Fitting a small helical binder to dihydrofolate reductase

The chemical problem at this site on dihydrofolate reductase from Lactobacillaceae was its mixed character. Helices presented leucine, isoleucine and phenylalanine beside lysine and arginine, while the surrounding loops offered prolines, acidic side chains and exposed backbone. A binder had to cover nonpolar surface while accommodating the charges and hydrogen-bonding groups around it.

Target sequence: MTKIKMVWAEDRQHAIGKDGGIPWHMPDDLKLFRDETVNTLMIMGRPTWVSIGRPLPKRTTVVMTRQEDWTPSYPEVKVIHSIEEAKNLIAKEERDITIAGGAAVYREFMPYSTDLIITRVDGVIDGDTFVDEVDLTQFQLKSSEPHAKDDNHDYAFVVERYERI

Starting binder, a minibinder of 81 residues: MSEYEALLEQLREQGEGLSDEQIARKALMLLVLRDESIPDEFIEAFNELFRLIRAGRVSELERRIERIFAEYWADYRRRNQ

Folding the sequences together gives this model.
């Protein structure tokens, strides 16, 4: 069964970003994001695309934007303008789907998600971009993996994985 | 333009107005997200760079990042021959 996976990290106040970037140094969470998105159709909003800036290997990049006349510099990057177009792409796709943000894209795809991979950052940062609180009553927690703070990580964090009931 | 030069150009363009710490975080992101097999030594190089930035002891940040990128790219090509 093809999965639609939501992947993000948030602090205790649901912040996911600051100044168009990741607001913490947590390389193990960067590796998680990489590993969860490899071999998927990866859907993101334009600000997230600008932040990444180039197609990542072993992933198909789809950018969802309301700007009808916007085109990427990379012909392999697909552009869509609605959830209906996204559904058409997903229907043809044999690989799993990842939703890579930002906040508006997470909100729009939440009703269709099958899996959530949420990193709970043990802190509060001065963020400027936030995700909605998820109604977890519709999901079953499948795993919870703690990662301690150390010299290489700004925060301790827990990776939580959910499946939709 | 080589992928090395393209990554440096992106970092310079997107780094305008960012703090030293934000620039270093973006530099590490550009390497980690693209390479499933990135050796830990390159992540460790950025950990040291963060410690220097936070201690107020980094000079020539761009050159230090360029050196890490150059060494990374040489290693990447060896692994993918």
């Amino acid at each position: 069964m093809t999965k639609i996976k939501m992947v993000w990290a948030e602090d205790r106040q649901h912040a996911i970003g600051k100044d168009g970037g990741i607001p913490w140094h947590m390389p193990d969470d960067l590796k998680l994001f990489r590993d969860e998105t490899v071999n998927t159709l990866m859907i993101m909003g334009r600000p997230t695309w600008v932040s990444i800036g180039r197609p990542l290997p072993k992933r198909t990049t789809v950018v969802m934007t309301r700007q009808e006349d916007w085109t990427p510099s990379y012909p392999e990057v697909k552009v869509i303008h609605s959830i209906e177009e996204a559904k058409n792409l997903i229907a043809k796709e044999e690989r799993d789907i990842t939703i890579a943000g930002g906040a508006a894209v997470y909100r729009e795809f939440m009703p269709y998600s099958t899996d959530l991979i949420i990193t709970r950052v043990d802190g509060v940062i001065d963020g400027d971009t936030f995700v909605d609180e998820v109604d977890l009553t519709q999901f079953q927690l499948k795993s919870s993996e703690p990662h301690a703070k150390d010299d290489n990580h700004d925060y301790a964090f827990v990776v939580e994985r959910y499946e939709r009931i | 333009m080589s992928e090395y030069e393209a990554l440096l150009e992106q970092l310079r363009e997107q780094g305008e107005g960012l703090s030293d710490e934000q620039i270093a975080r973006k530099a590490l992101m550009l390497l980690v997200l693209r390479d499933e097999s990135i050796p830990d030594e390159f992540i460790e190089a950025f950990n040291e760079l963060f410690r220097l930035i936070r201690a107020g002891r980094v000079s020539e940040l761009e050159r230090r990042i360029e050196r890490i990128f150059a060494e990374y790219w040489a290693d990447y090509r060896r692994r993918n021959q």

Every structure and outcome described here was computed, and none was measured. Each candidate was built on the best design so far, called the parent, and compared with it. At the start, the binder's second helix lay along target residues I22 to L30 and reached F33 and L56. Its first helix met the stretch from target V50 to G53, and its third faced target H25, P27 and the loop around N152.

The first candidate took R to I at position 25, in the second helix, and I to Y at position 43, in the third, and was predicted to bind far worse. Binder R25 had hydrogen-bonded to the backbone of target I22 and rested against P23 and W24, while binder I43 covered target P27. No reliable placement emerged for the edited binder. An isoleucine side chain cannot donate that hydrogen bond, although the bulkier tyrosine may also have contributed.

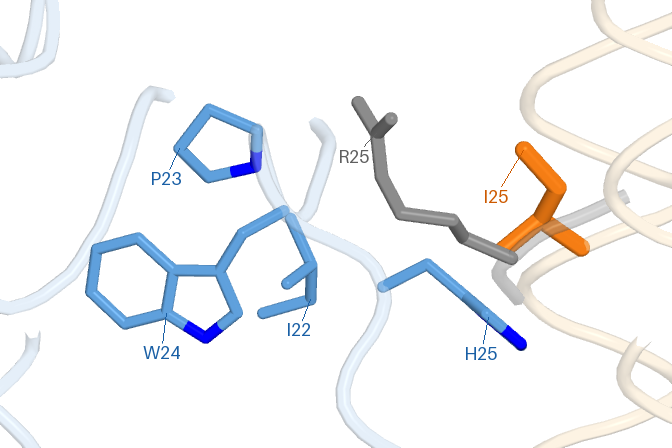
R to I at position 25 beside target I22, P23, W24 and H25, with the old side chain gray, the new one orange and target residues blue. Here and below, any dashes link polar atoms that lie close in one sampled model; only those that persist from model to model count as bonds in the text.

L to G at position 33 with F to Y at position 50 was a large loss for predicted binding. Binder L33, in the second helix, had nestled against target F33, R34 and L56, with its backbone bonded to R59. Binder F50, in the third helix, had leaned on target H25. This complex could not be modelled with confidence either. Glycine removes a hydrophobic side chain and tends to loosen a helix, which made it the likelier cause.

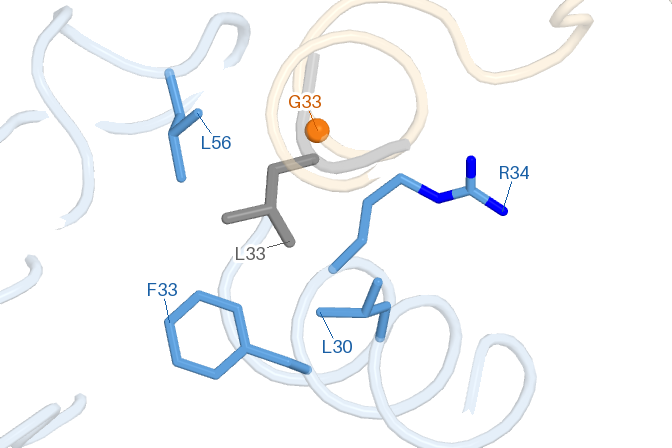
L to G at position 33, with target L30, F33, R34 and L56.

Q to L at position 14 and N to Y at position 47 greatly weakened modelled binding. In the first helix, binder Q14 had hydrogen-bonded to the backbone of target V50, whereas leucine only grazed V50 and S51. In the third, binder N47 had bridged target H25 and N152 with hydrogen bonds, and tyrosine simply lay against those residues and P27. Both edits gave up an amide's directional bonds, plausibly leaving the target's polar groups less well satisfied.

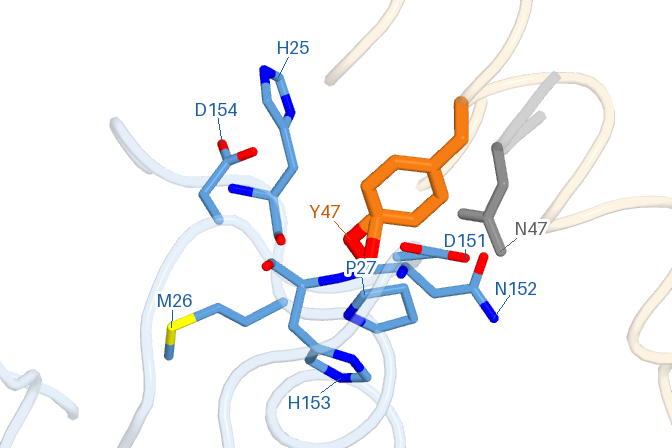
N to Y at position 47, near target H25, P27 and the loop from D151 to D154.

Introducing R to L at position 25 and V to L at position 32 sharply lowered the predicted affinity. Binder L25 touched target W24 and H25 but had no bond to the I22 backbone. Binder L32, also in the second helix, kept valine's contacts with target L30 and K31, reached P27 and made a backbone hydrogen bond to R34. The extra nonpolar contact apparently could not replace the arginine, though the larger residue at 32 might itself have crowded the fit.

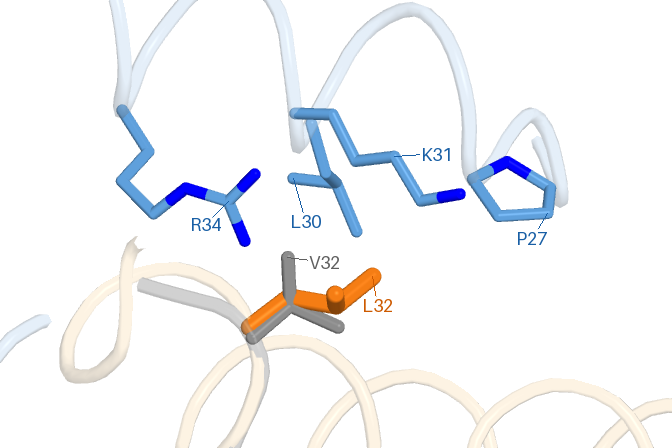
V to L at position 32, with target P27, L30, K31 and R34.

With E to P at position 36 and S to D at position 37, both in the loop after the second helix, computed binding rose, and this candidate became the parent. Binder E36 had formed a salt bridge with target K58 and touched V38, but it also sat near the like charge of target D35. Proline only brushed target R34, V38 and K58, and position 37 had no lasting contact before or after. An unfavorable approach between binder E21 and target D154 also disappeared. Less repulsion, or a stiffer loop, may have outweighed the lost salt bridge.

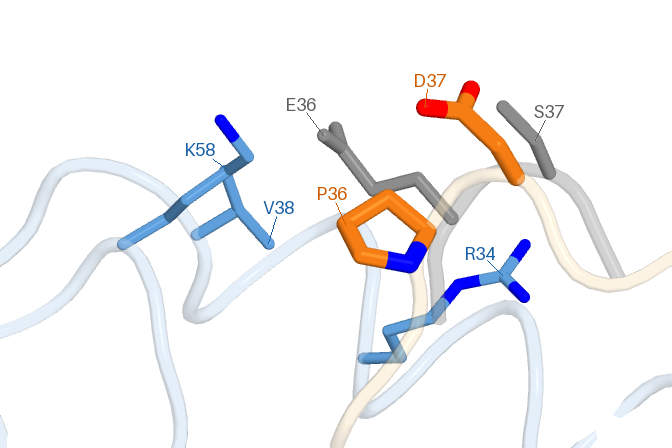
E to P at position 36 and S to D at position 37, with target R34, V38 and K58.

The binder bearing I to Y at position 38 and E to M at position 44 fell far below the parent in the prediction. Loop residue 38 hardly reached target R34 as either isoleucine or tyrosine. Methionine, in the third helix, settled against target N152, which glutamate had only skimmed. These contacts did not explain the drop.

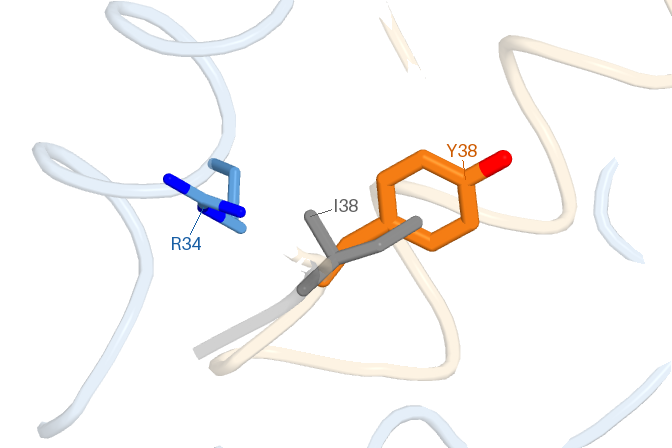
I to Y at position 38, beside target R34.

Given I to T at position 38 and N to Y at position 47, the binder was expected to bind much worse. No trustworthy complex was obtained. Tyrosine again replaced the amide that had linked target H25 and N152. Since both a larger and a smaller residue at 38 had now accompanied losses, the isoleucine may have supported the binder's own fold, but neither candidate tested it alone.

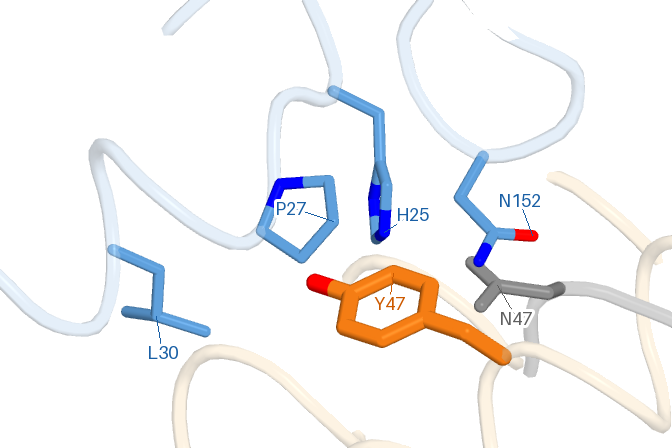
N to Y at position 47, with target H25, P27, L30 and N152.

L to V at position 7 with F to Q at position 50 was a predicted gain for binding, and both edits passed into the new parent. Valine, in the first helix, lay against target R54 as leucine had, and glutamine kept the contact with target H25. Elsewhere, binder E3 reached target R54, binder R25 reached target H25, and binder L28 reached target P27. The smaller side chains may have let the helices seat more closely, although the credit could not be divided between them.

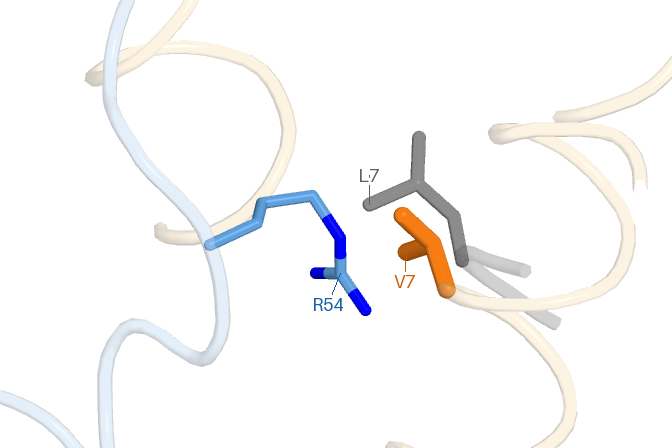
L to V at position 7, beside target R54.

Q to E at position 10 and L to F at position 30 weakened computed binding. In this parent, Q10 of the first helix hydrogen-bonded to target R54 and the backbone of S51. Glutamate made a salt bridge with that arginine but lost the backbone bond, as might be expected of a side chain with no donor. Binder L30, in the second helix, had lightly touched target S51 and I52, while phenylalanine leaned on target R54. Charge pairing and an added ring seemed a poor exchange for the original arrangement.

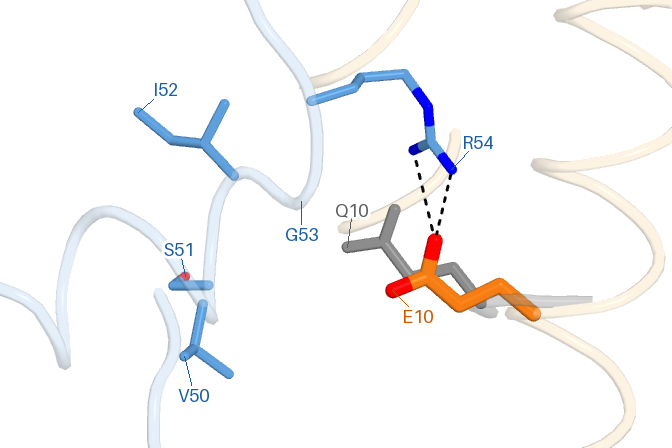
Q to E at position 10, with target V50 through R54.

Introducing E to V at position 3 and L to A at position 18 lowered the modelled affinity. Binder E3 had rested on target R54, and loop residue L18 had grazed target D19, but neither replacement held a contact. Binder V7 and Q10 also let go of target R54, while binder Q14 found the backbone of target G20. The first helix appeared to have shifted, perhaps because its acidic end no longer attracted the arginine.

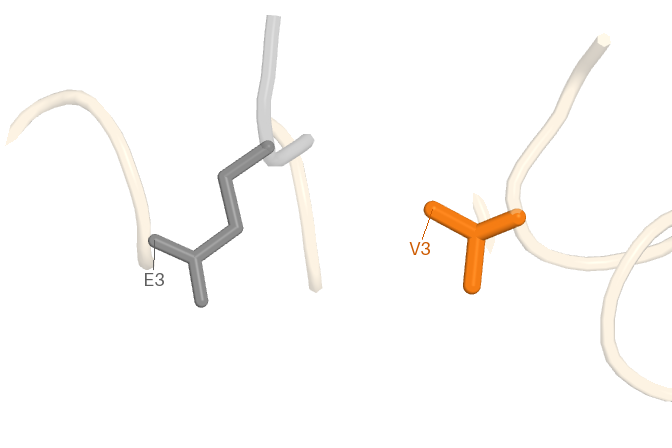
E to V at position 3, with the old binder laid onto the new pose and no target residue near enough to draw.

With K to D at position 26 and M to L at position 29, both in the second helix, predicted binding dropped steeply. Lysine had been only just in contact with target S51, and aspartate made no steady contact. Leucine touched target I22 and L30 as methionine had, but binder Q22 lost its hydrogen bond to target D19. The charge reversal or a poorer fit of the branched leucine could have been responsible, though the contacts said little about so large a loss.

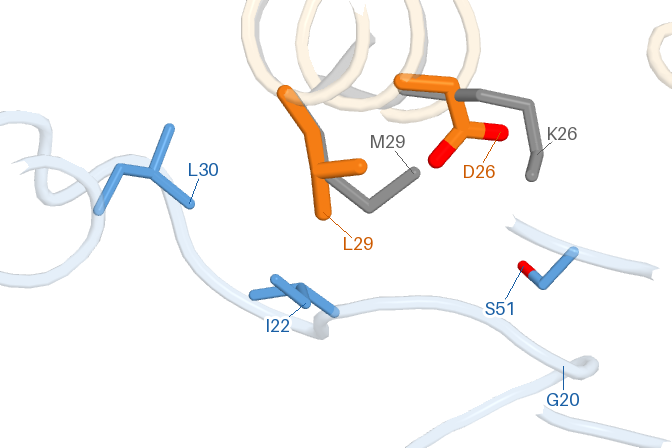
M to L at position 29 and K to D at position 26, with target G20, I22, L30 and S51.

The binder bearing R to E at position 25 and L to Y at position 28 was computed to underperform the parent by a wide margin. Glutamate hydrogen-bonded to target H25 but abandoned I22, P23 and W24. Tyrosine kept leucine's contacts with target P27 and L30 and added H25, while binder I43 came off target P27. Replacing arginine with an acid, as with a hydrocarbon, removed the backbone bond, suggesting a need for a long hydrogen-bond donor here.

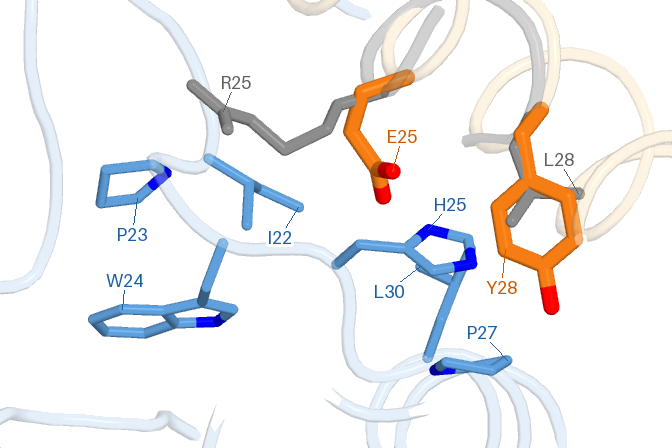
R to E at position 25 and L to Y at position 28, with target I22 through H25, P27 and L30.

Given L to A at position 28 and R to K at position 51, the binder was predicted to bind far more weakly. Alanine lost target P27 and scarcely reached L30. Lysine, in the third helix, preserved arginine's hydrogen bond to target N152 and added contact with D151. The uncovered nonpolar patch was the more evident explanation.

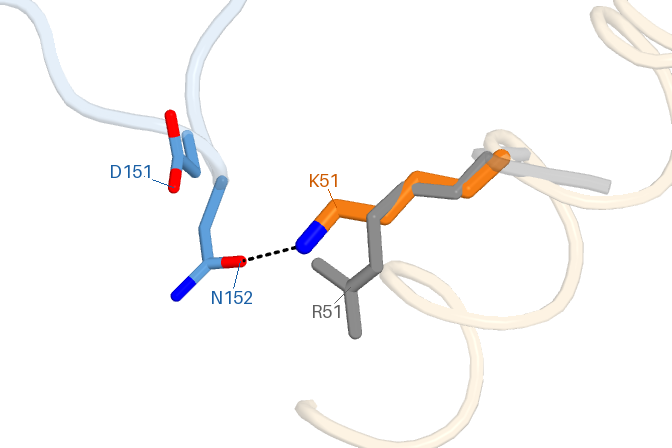
R to K at position 51, beside target D151 and N152.

R to I at position 25 with K to Y at position 26 was a heavy loss for modelled binding. The binder found no dependable position on the target. Lysine's contact with target S51 had been marginal, whereas arginine had lain along target I22 to H25, so the arginine's removal was again the stronger suspect.

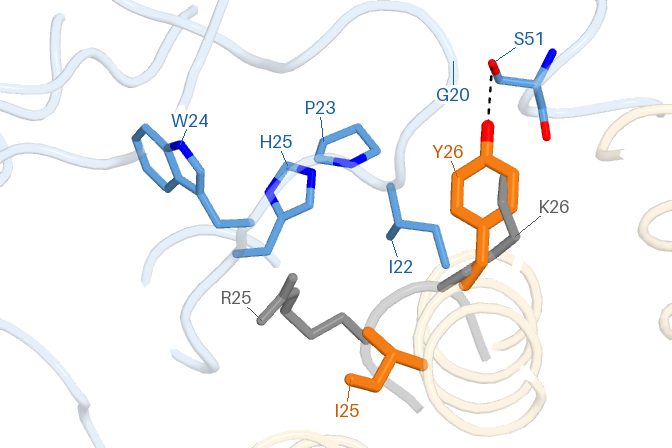
R to I at position 25 and K to Y at position 26, with target G20, I22 through H25 and S51.

E to L at position 3 and L to I at position 28 weakened predicted binding greatly. Binder L3 made no lasting contact, and binder V7 and Q10 again parted from target R54. Isoleucine at 28 met target H25 in place of P27 and L30. Taken with the tyrosine and alanine candidates, this suggested that leucine's particular size and branching suited that patch.

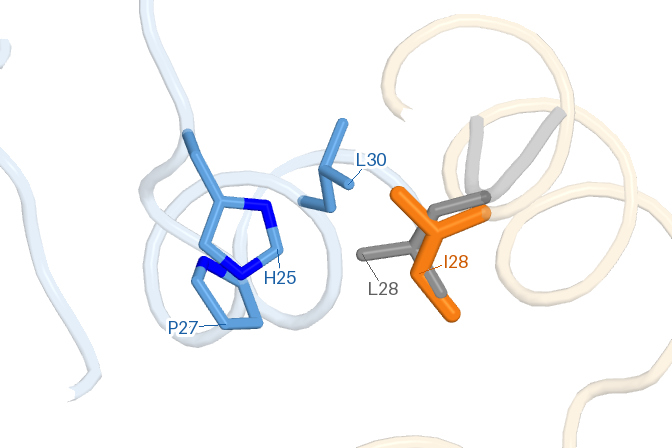
L to I at position 28, with target H25, P27 and L30.

Introducing V to M at position 7 and R to K at position 51 reduced the expected affinity. Lysine again kept the bond to target N152 and touched D151. Methionine made only glancing contact with target R54, binder E3 left that arginine, and binder Q10 switched from the backbone of target S51 to that of G53. The longer side chain may have displaced the first helix, but a cost from lysine could not be excluded.

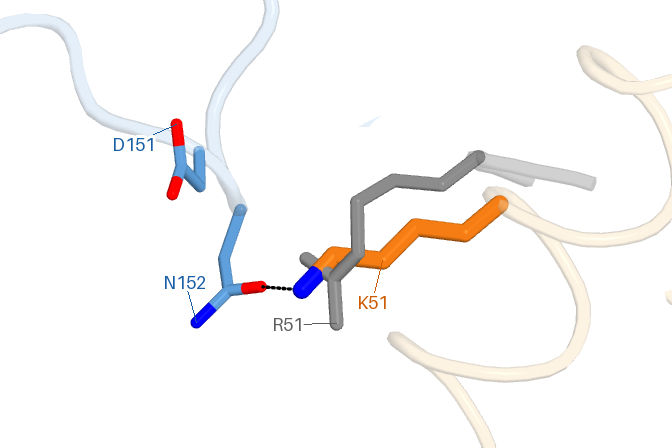
R to K at position 51, with target D151 and N152.

With M to L at position 29 and N to Y at position 47, computed binding plunged. No credible bound arrangement was found. Binder M29 had covered target I22 and L30, and binder N47 had tied together target H25 and N152. Each edit had already appeared in a large loss with a different partner, so either could have mattered.

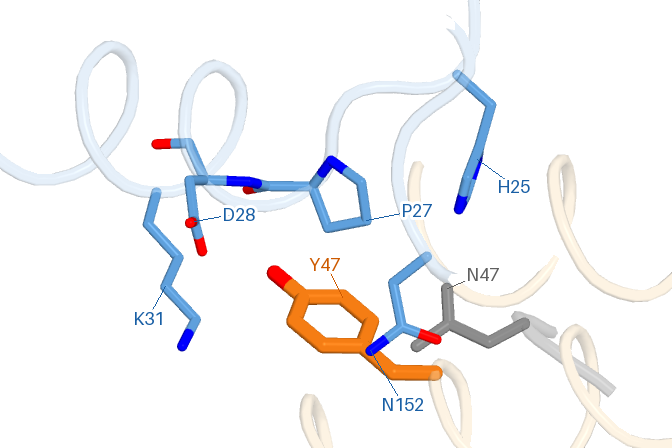
N to Y at position 47, near target H25, P27, D28, K31 and N152.

The binder bearing V to D at position 7 and Q to R at position 22 underperformed the parent in the prediction. Aspartate formed a salt bridge with target R54. Arginine, in the second helix, replaced glutamine's hydrogen bond to target D19 with a salt bridge and a bond to its backbone. However, binder E3 and Q10 lost target R54, and binder R25 lost target P23. Exposed salt bridges often gain little in water, and these may have disturbed better contacts.

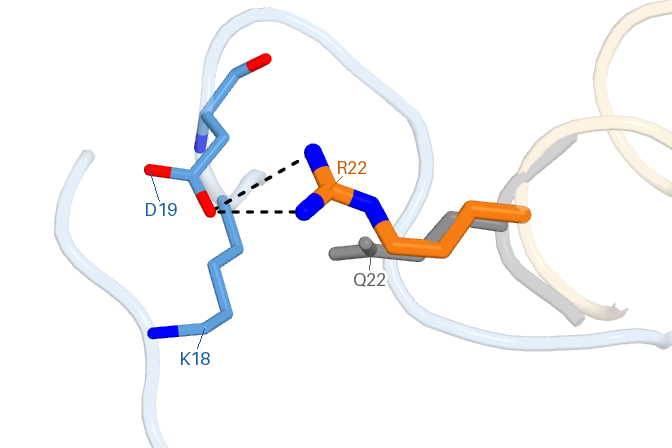
Q to R at position 22, beside target K18 and D19.

The best design therefore carried L to V at position 7, E to P at position 36, S to D at position 37 and F to Q at position 50. Its interface was modelled with confidence, and it was predicted to bind far better than the starting binder.

Final binder: MSEYEAVLEQLREQGEGLSDEQIARKALMLLVLRDPDIPDEFIEAFNELQRLIRAGRVSELERRIERIFAEYWADYRRRNQ

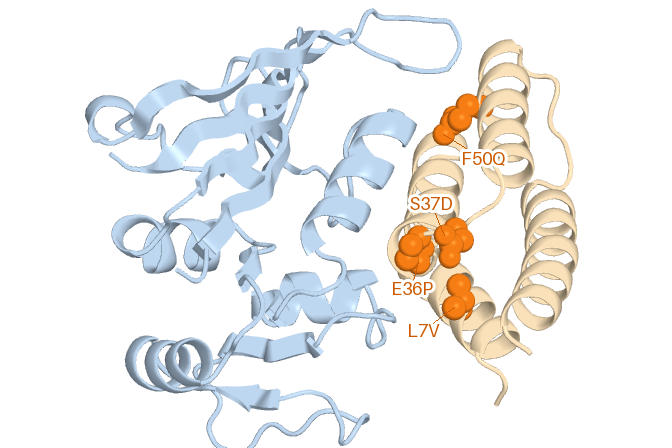
The final complex, with the target pale blue, the binder pale orange and the side chains that differ from the start as orange spheres.

Because edits came in pairs, the preferences at single positions remained inferences. The predictions favored a second helix with a long donor, binder R25, reaching the backbone of target I22. They also favored well-fitted nonpolar side chains at binder L28, M29, V32 and L33, covering target I22, P27, L30, F33 and L56, with binder I43 alongside. Around that core they favored amides: binder Q10 and Q14 toward the target backbone at S51 and V50, binder Q22 toward target D19, and binder N47 between target H25 and N152. Target R54 was best met by binder E3 and a compact V7, target H25 by binder Q50, and the region near target D35 by a loop carrying P36 and D37. The predictions disfavored candidates that replaced binder R25, put tyrosine at 47, reshaped or shortened the core side chains, or gained salt bridges at the expense of established hydrogen bonds.